Engineer: A methionine on a helix near the N terminus stands out in this site. The target is the probable transcription termination protein NusA from Archaea, possibly just one domain of it.

The target sequence is: MVKLTNDEIKCMTLFQQLTGASARDCIVDKETAIFVVSEGELGRAIGKGGSAIMRVRDVFKRKIEVVEYAENPERFVRNIFSAVEIKNLKIDESGVSRMVRVTVDSRDRGTAIGRNGEKVKMARMLMQRYFGMDLRLL

The starting design, a 72-residue minibinder, is: EEYTPEELEAIYVRLLRKYFPKERAERWERKIKKKVKKGNLGMFGRLMDLFETAEKRKENIKRYAGAIDAIL

Here is the predicted structure of the unmutated complex.
């Protein structure tokens, strides 16, 4: 269950005005804004040659992350890590909490982790937020 | 104050039903429900701004039917 502040709602409105893409969630702090767009809307959010996402960055004055939503946890993980080759993805429900274990190609591990661990931290937050699952990158 | 998309829908559907004719309010309600289902929540910020503008100007929200149509 996702809760949104008035500020987050207004940020989503502005995002949709700048890109034309439907936003269903927004997580904003001083350094980063994460927009979760509706399924099928990622290309619109980025725009030709990155034109739309650059407009978003210029207006919000922050690092912009855009993630395509999926109702299926496995597909959502693949959407988050779309730039890397996932070798194995396994949902483990045997423990106290549900967990997604993601193995990526060794050449892509740095990309999956991201600068200062930002990508994997975002992935963990979103998996907990939408699915109540932990995420481990192997 | 924090709201779920379902709470936002309920709030604005109630307001629209309160101030506008039944046929118009029902049409808008259907559009809001469709947008929420598709994960298109940006229209809530526009509705919020519109109601805030009407309050600031001390105007009856009924005069903004055209703006609501443009939003939805």
């Amino acid at each position: 269950m996702v809760k949104l502040t008035n500020d987050e709602i207004k940020c989503m409105t502005l995002f949709q005005q700048l890109t034309g893409a439907s936003a269903r969630d927004c997580i904003v702090d001083k350094e980063t804004a994460i927009f979760v767009v509706s399924e099928g809307e990622l290309g619109r959010a980025i725009g030709k040659g990155g034109s739309a996402i650059m407009r978003v960055r210029d207006v919000f004055k922050r690092k912009i992350e855009v993630v395509e939503y999926a109702e299926n946890p496995e597909r959502f993980v693949r959407n988050i890590f779309s730039a890397v080759e996932i070798k194995n993805l396994k949902i483990d429900e045997s423990g106290v909490s549900r967990m997604v274990r993601v193995t990526v190609d060794s050449r892509d591990r740095g990309t999956a982790i991201g600068r200062n661990g930002e990508k994997v931290k975002m992935a963990r937050m979103l998996m907990q937020r939408y699915f109540g699952m932990d995420l481990r990158l192997l | 104050e924090e709201y779920t998309p379902e709470e936002l829908e309920a709030i604005y559907v109630r307001l629209l039903r309160k101030y506008f004719p039944k046929e118009r309010a029902e049409r808008w309600e259907r559009k809001i429900k469709k947008k929420v289902k598709k994960g298109n929540l940006g229209m809530f910020g526009r509705l919020m701004d519109l109601f805030e503008t009407a309050e600031k100007r001390k105007e009856n929200i009924k005069r903004y039917a055209g703006a609501i149509d443009a939003i939805l």

Analyst: Every structure and every effect on binding here is computed, not measured. The starting design has no reliably predicted position on the target, so its contacts are unknown.

Engineer: Suppose binder Gly66, in the fourth helix, goes to Asp. Is that a predicted upgrade for binding?

Analyst: No, a predicted downgrade, so the starting design stays. The variant has no dependable pose either, leaving no contacts to explain the result.

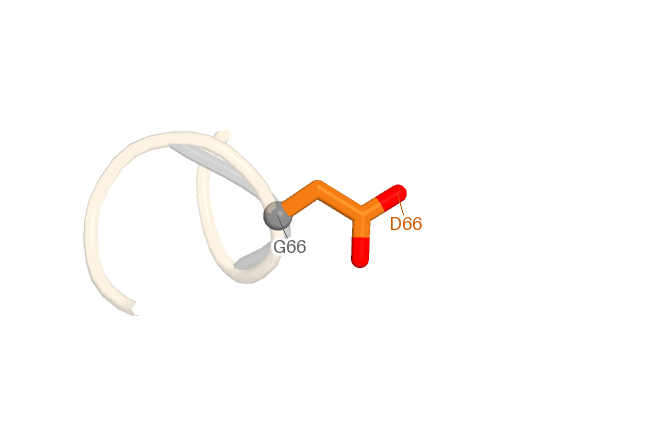
Binder Gly66 to Asp, with no target residue near enough to draw; close-ups show the old side chain in gray, the new one in orange and target residues in blue. Here and below, any dashes link polar atoms that lie close in one sampled model; only those that persist from model to model count as bonds in the text.

Engineer: Could Gly42 to Phe, in the binder's third helix, weaken the modelled interaction?

Analyst: Yes, it is expected to weaken it. A large aromatic ring may be hard to fit where there was no side chain, but the placement is too uncertain to confirm that.

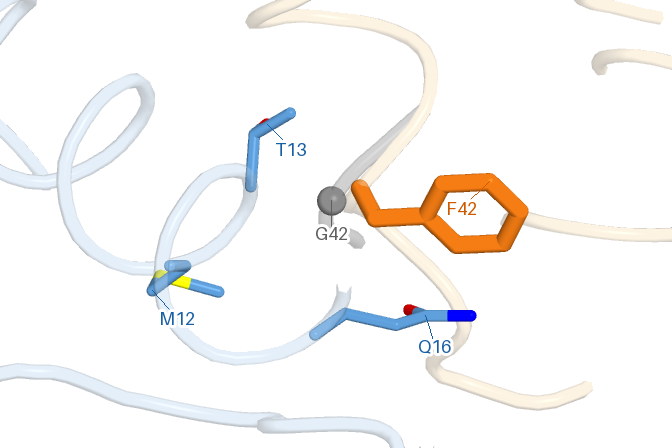
Binder Gly42 to Phe, with target Met12, Thr13 and Gln16.

Engineer: Does Tyr3 to Val, in the binder's N-terminal loop, make a stronger predicted binder?

Analyst: No, it is predicted to be weaker. Valine trades the ring and hydroxyl for a short, branched side chain. Without a settled pose, the cause is unclear.

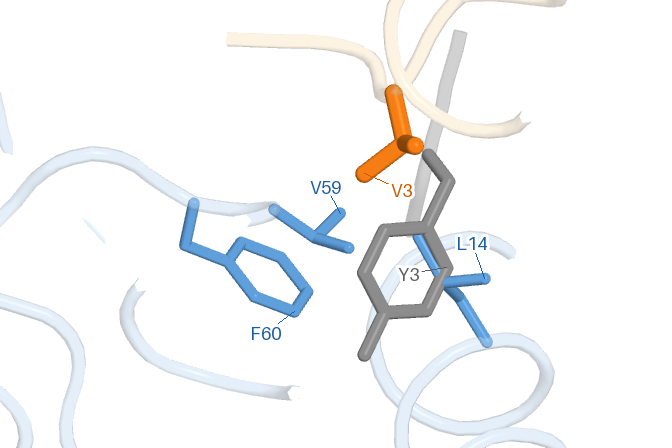
Binder Tyr3 to Val, with target Leu14, Val59 and Phe60.

Engineer: Rank binder Tyr3 to Pro against the starting design. Which is predicted to bind more strongly?

Analyst: The prediction favors the starting design. Proline restricts the backbone and removes its amide hydrogen, either of which might matter, though there are no trustworthy contacts to check.

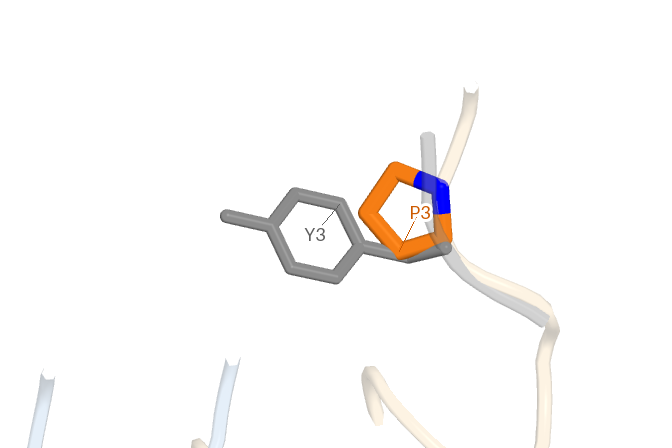
Binder Tyr3 to Pro, with no target residue near enough to draw.

Engineer: Take binder Tyr3 to Phe and Thr4 to Arg in that loop, plus Arg46 to Lys in the third helix. Is that bad news for predicted binding?

Analyst: Yes, the model makes it bad news. The placement remains uncertain, and this variant alone cannot divide the blame among its mutations.

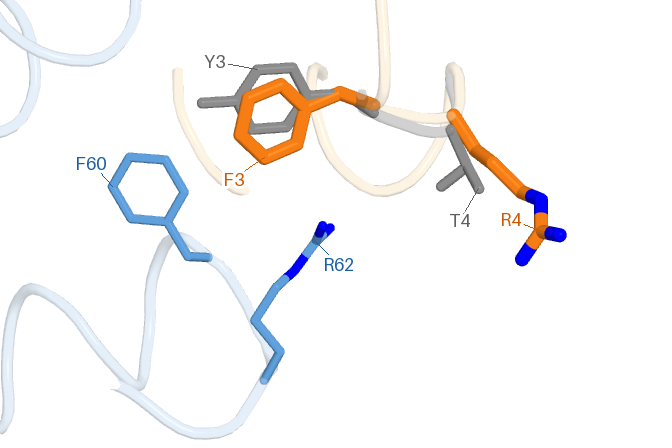
Binder Tyr3 to Phe and Thr4 to Arg, with target Phe60 and Arg62.

Engineer: Suppose the mutation is Glu1 to Ala, at the binder's tip. Does that upgrade computed binding?

Analyst: No, it computes as more of a wash, and the starting design stays. Ala1 grazes target Leu4, Thr5 and Asn6, probably too lightly for this side chain to matter much.

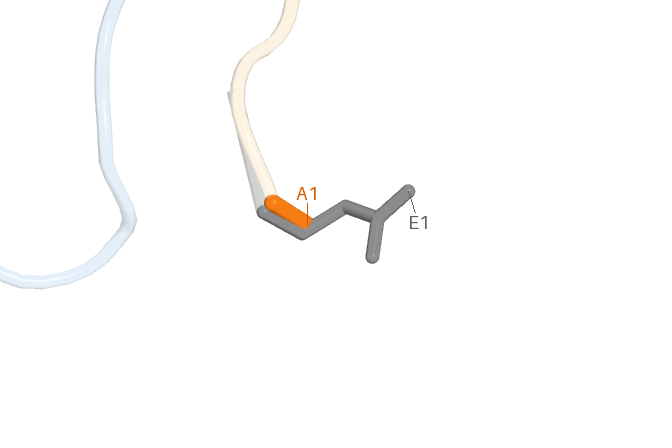
Binder Glu1 to Ala, with no target residue near enough to draw.

Engineer: Could Asp49 to Ser, in the binder's third helix, weaken the predicted interaction?

Analyst: Yes, a weaker interaction is expected. Serine removes a negative charge, which might cost an attraction to the target, but the pose is too doubtful to establish that.

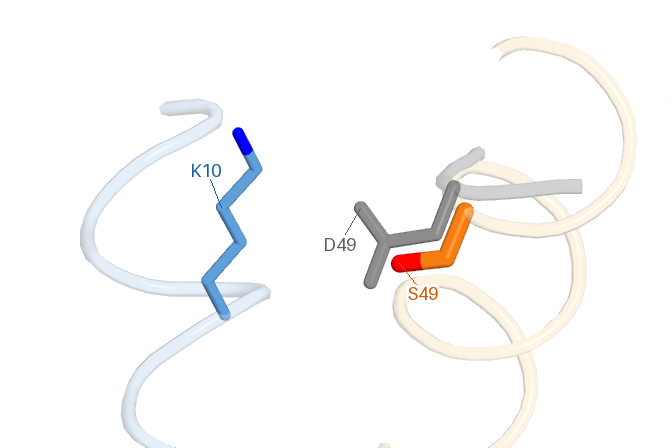
Binder Asp49 to Ser, with target Lys10.

Engineer: Is the variant with binder Gly42 to Asn modelled as stronger?

Analyst: No, it is modelled as weaker, again without a clear placement. A polar side chain loses here as the aromatic one does, which hints that size matters more than polarity.

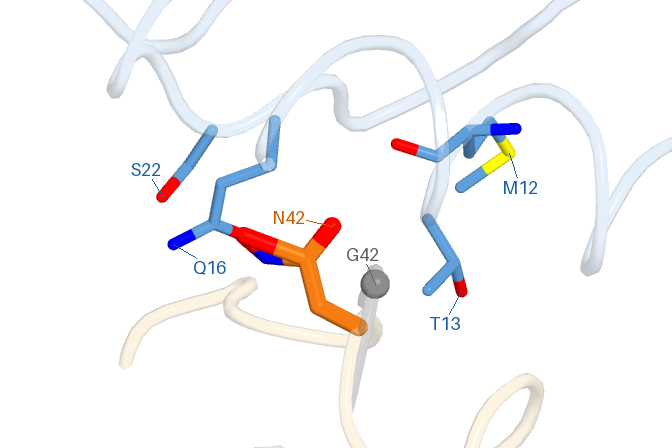
Binder Gly42 to Asn, with target Met12, Thr13, Gln16 and Ser22.

Engineer: Between binder Gly42 to Leu and the starting design, which has the stronger predicted binding?

Analyst: The starting design is predicted to bind more strongly. No reliable contacts are available, but with Phe, Asn and Leu all behind glycine, this position may have little room for a side chain.

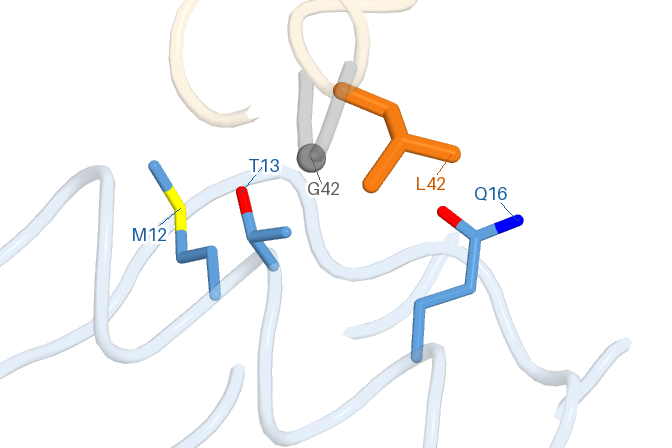
Binder Gly42 to Leu, with target Met12, Thr13 and Gln16.

Engineer: Is binder Tyr3 to Phe, on its own, bad news for computed binding?

Analyst: Yes, computed binding falls. Only the hydroxyl is removed, and Val and Pro lack it too, so it may contribute something. The unresolved pose does not reveal what.

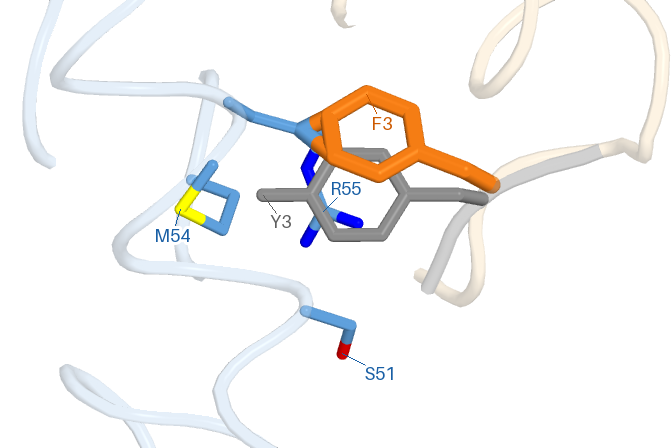
Binder Tyr3 to Phe, with target Ser51, Met54 and Arg55.

Engineer: Suppose the neighboring binder residue changes, Thr4 to Ile. Is that a predicted upgrade?

Analyst: No, a predicted downgrade. Isoleucine keeps threonine's branching but is larger and has no hydroxyl. With the binder's position still in doubt, contacts offer no explanation.

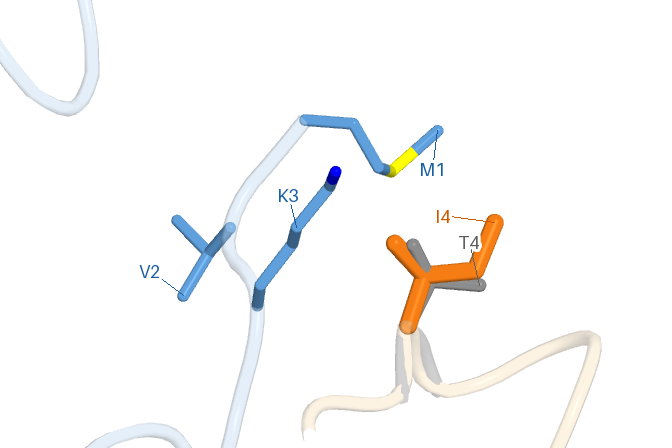
Binder Thr4 to Ile, with target Met1, Val2 and Lys3.

Engineer: Could Leu8 to Tyr, in the binder's first helix, weaken the modelled interaction?

Analyst: Unlikely; it is predicted to strengthen it greatly, and this becomes the best design so far. The binder now takes a well-defined position. Its Tyr8 rests against target Leu4 and Ile9, hydrogen bonds to the backbone of Leu4, Thr5 and Asn6, and also bonds to the Asn6 side chain.

Here the target's N-terminal loop runs into a helix, presenting backbone polar groups beside hydrophobic side chains. Tyrosine probably suits that spot because its ring covers the hydrophobic part while its hydroxyl reaches the polar groups, which leucine's side chain cannot bond to.

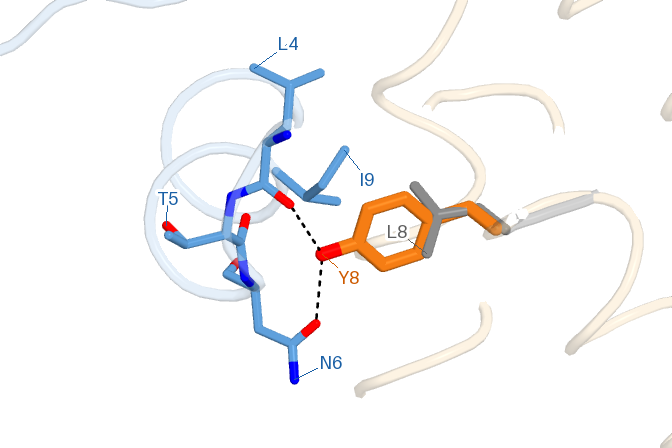
Binder Leu8 to Tyr, with target Leu4, Thr5, Asn6 and Ile9.

Engineer: In that design, Glu2 in the binder's loop lies against target Lys3 and Thr5. Is the Glu2 to Ala variant a stronger predicted binder?

Analyst: Yes, it is predicted to be stronger, and Ala2 is carried forward with Tyr8. Alanine keeps those contacts and, in this variant, also meets target Leu4. The glutamate makes no salt bridge with target Lys3, so a small uncharged residue may let the loops settle together at little cost.

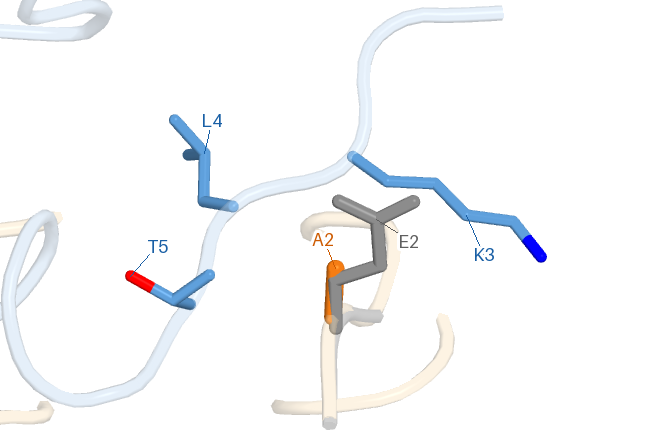
Binder Glu2 to Ala, with target Lys3, Leu4 and Thr5.

Engineer: Consider Leu15 to Lys in the binder's first helix, with Met43 to Phe and Arg46 to Ser in its third. Leu15 and Met43 have no lasting contact with the target, and Arg46 only brushes target Thr13. How does predicted binding rank against the best design so far?

Analyst: The variant appears stronger in the prediction, and all three mutations are kept. Binder Lys15 and Phe43 still make no consistent contact, while Ser46 skims target Thr13 and Gln17. Nearby, the backbone of binder Gly42 gains a hydrogen bond to target Gln16. The third helix may be seated better, but no single mutation can take the credit.

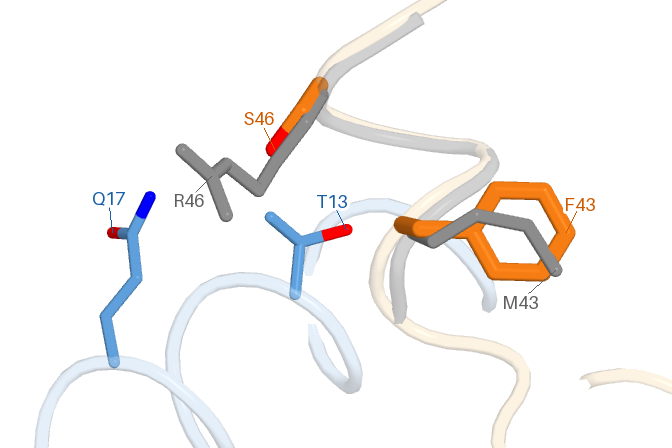
Binder Arg46 to Ser and Met43 to Phe, with target Thr13 and Gln17.

Engineer: Binder Glu1 lightly touches target Leu4, Thr5 and Asn6, while Asp49 and Glu52 on the binder's third helix form salt bridges with target Lys10. Are Glu1 to Leu, Asp49 to Asn and Glu52 to Gln together bad news for modelled binding?

Analyst: Yes, modelled binding weakens, and they are dropped. Leu1 makes the same faint contacts, but Asn49 and Gln52 only graze target Lys10. The amides keep roughly the acids' shapes without their charge, so the lost salt bridges are the likely cause, although the mutations are not separated here.

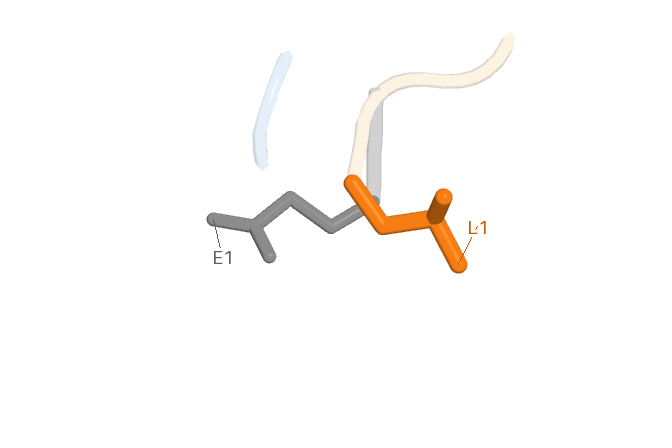
Binder Glu1 to Leu, with no target residue near enough to draw.

Engineer: Binder Tyr8 sits against target Leu4 and Ile9 and hydrogen bonds along Leu4 to Asn6. Suppose the mutation is Tyr8 to Asn. Is that a predicted upgrade?

Analyst: No, a large predicted downgrade, so Tyr8 stays. The binder no longer has a reliable position on the target. Asparagine can hydrogen bond but is short and has no ring, while leucine is hydrophobic but has no hydroxyl. Both fall far behind tyrosine, suggesting that this spot needs reach, packing and hydrogen bonding together.

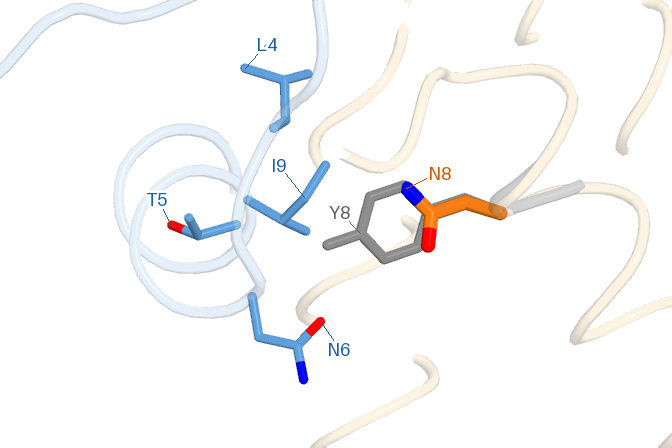
Binder Tyr8 to Asn, with target Leu4, Thr5, Asn6 and Ile9.

Engineer: Leu41, in the binder's third helix, nestles against target Met12 and Arg24, and its backbone hydrogen bonds to that of target Ala23. Could Leu41 to Phe weaken the computed interaction?

Analyst: Unlikely; it is expected to stay similar, and Leu41 is retained. Phenylalanine keeps the same packing partners and backbone bond, so either hydrophobic side chain seems to serve. Elsewhere, binder Tyr8 loses its bond to the target Thr5 backbone, and binder Gly39 loses its backbone bond with target Arg24. Those losses may offset any benefit from the larger side chain.

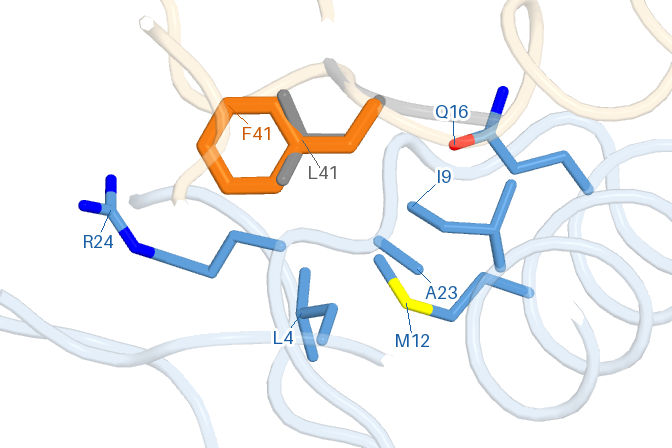
Binder Leu41 to Phe, with target Leu4, Ile9, Met12, Gln16, Ala23 and Arg24.

Engineer: Take binder Glu1 to Trp, Ala2 to Glu and Gly42 to Ser. Glu1 brushes target Leu4, Thr5 and Asn6, Ala2 lies against target Lys3 and Thr5, and the Gly42 backbone hydrogen bonds to target Thr13 and Gln16. Is this a stronger predicted binder?

Analyst: No, it is predicted to be far weaker, and none of these is kept. Trp1 and Glu2 touch the same target residues as before. Ser42 keeps the backbone bond to target Thr13, bonds to the target Met12 backbone, and both presses on and bonds to Gln16. However, the preceding stretch of the binder loses hydrogen bonds: Lys38 to target Ser38, Gly39 to target Arg24, and Asn40 to target Gln16.

Even a small side chain at binder position 42 may pry that stretch away, consistent with the other replacements of Gly42. But Ala2 to Glu also undoes an earlier gain, so serine cannot be assigned the whole loss.

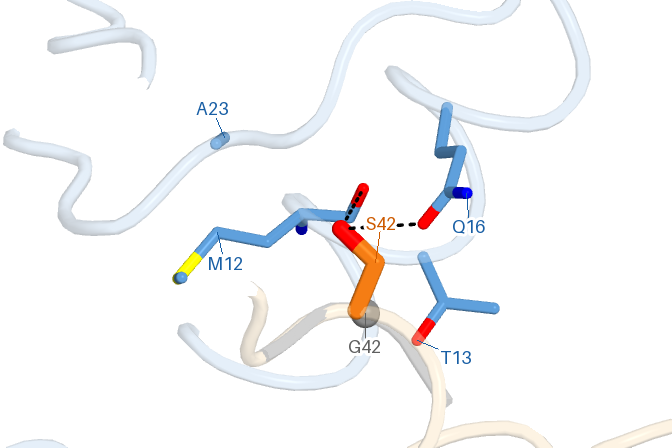
Binder Gly42 to Ser, with target Met12, Thr13, Gln16 and Ala23.

Engineer: Met48, in the binder's third helix, lies across target Asn6, Ile9 and Lys10. Rank Met48 to His against the best design so far. Which is predicted to bind more strongly?

Analyst: The best design so far, by a wide predicted margin. His48 only skims target Asn6 and Lys10 and no longer reaches Ile9. Binder Asp49 and Glu52 lose their salt bridges to target Lys10, and binder Tyr8 loses its bond to the target Thr5 backbone. Flexible, nonpolar methionine probably molds to this surface in a way that a rigid, polar ring cannot, helping to hold the neighboring contacts in place.

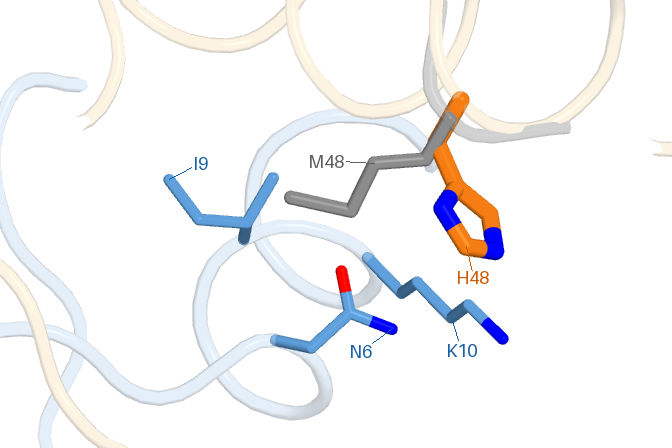
Binder Met48 to His, with target Asn6, Ile9 and Lys10.

Engineer: Which design is best overall?

Analyst: The one carrying Glu2 to Ala, Leu8 to Tyr, Leu15 to Lys, Met43 to Phe and Arg46 to Ser. It is predicted to bind far better than the start, with a confidently modelled interface.

Its sequence is: EAYTPEEYEAIYVRKLRKYFPKERAERWERKIKKKVKKGNLGFFGSLMDLFETAEKRKENIKRYAGAIDAIL

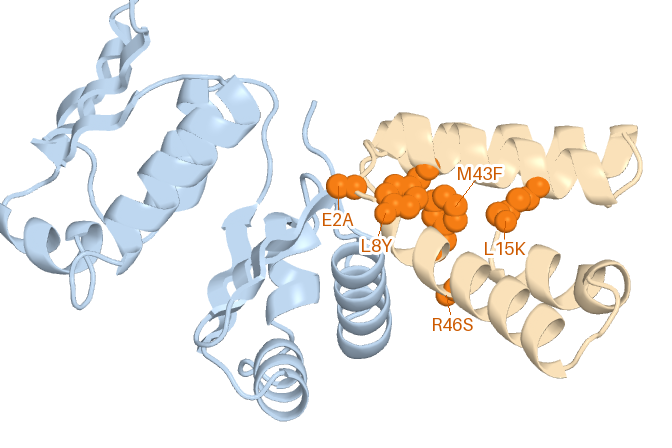
The whole final complex, with the target in pale blue, the binder in pale orange and the side chains that differ from the start as orange spheres.

Engineer: What does this target want from a binder?

Analyst: Above all, the predictions favor tyrosine at binder position 8, with its ring against target Leu4 and Ile9 and its hydroxyl bonding where the target's loop meets the helix. In the binder's N-terminal loop they prefer small Ala2 to glutamate. They also favor keeping Tyr3, whose backbone pairs with target Leu4, and Thr4, which rests on target Met1 and Lys3.

Along the binder's third helix, they favor a hydrophobic Leu or Phe at 41 against target Met12 and Arg24, flexible Met48 over target Asn6, Ile9 and Lys10, and acids at 49 and 52 facing that lysine. Much of the rest is close backbone contact: binder Gly42 and Gly45 bond to target Thr13, Gly42 also to Gln16, and the stretch from binder Lys38 to Leu41 meets target Ala23, Arg24 and Ser38.

The predictions argue against adding a side chain at binder position 42, putting Leu or Asn at 8, placing histidine at 48, or neutralizing the acids beside target Lys10.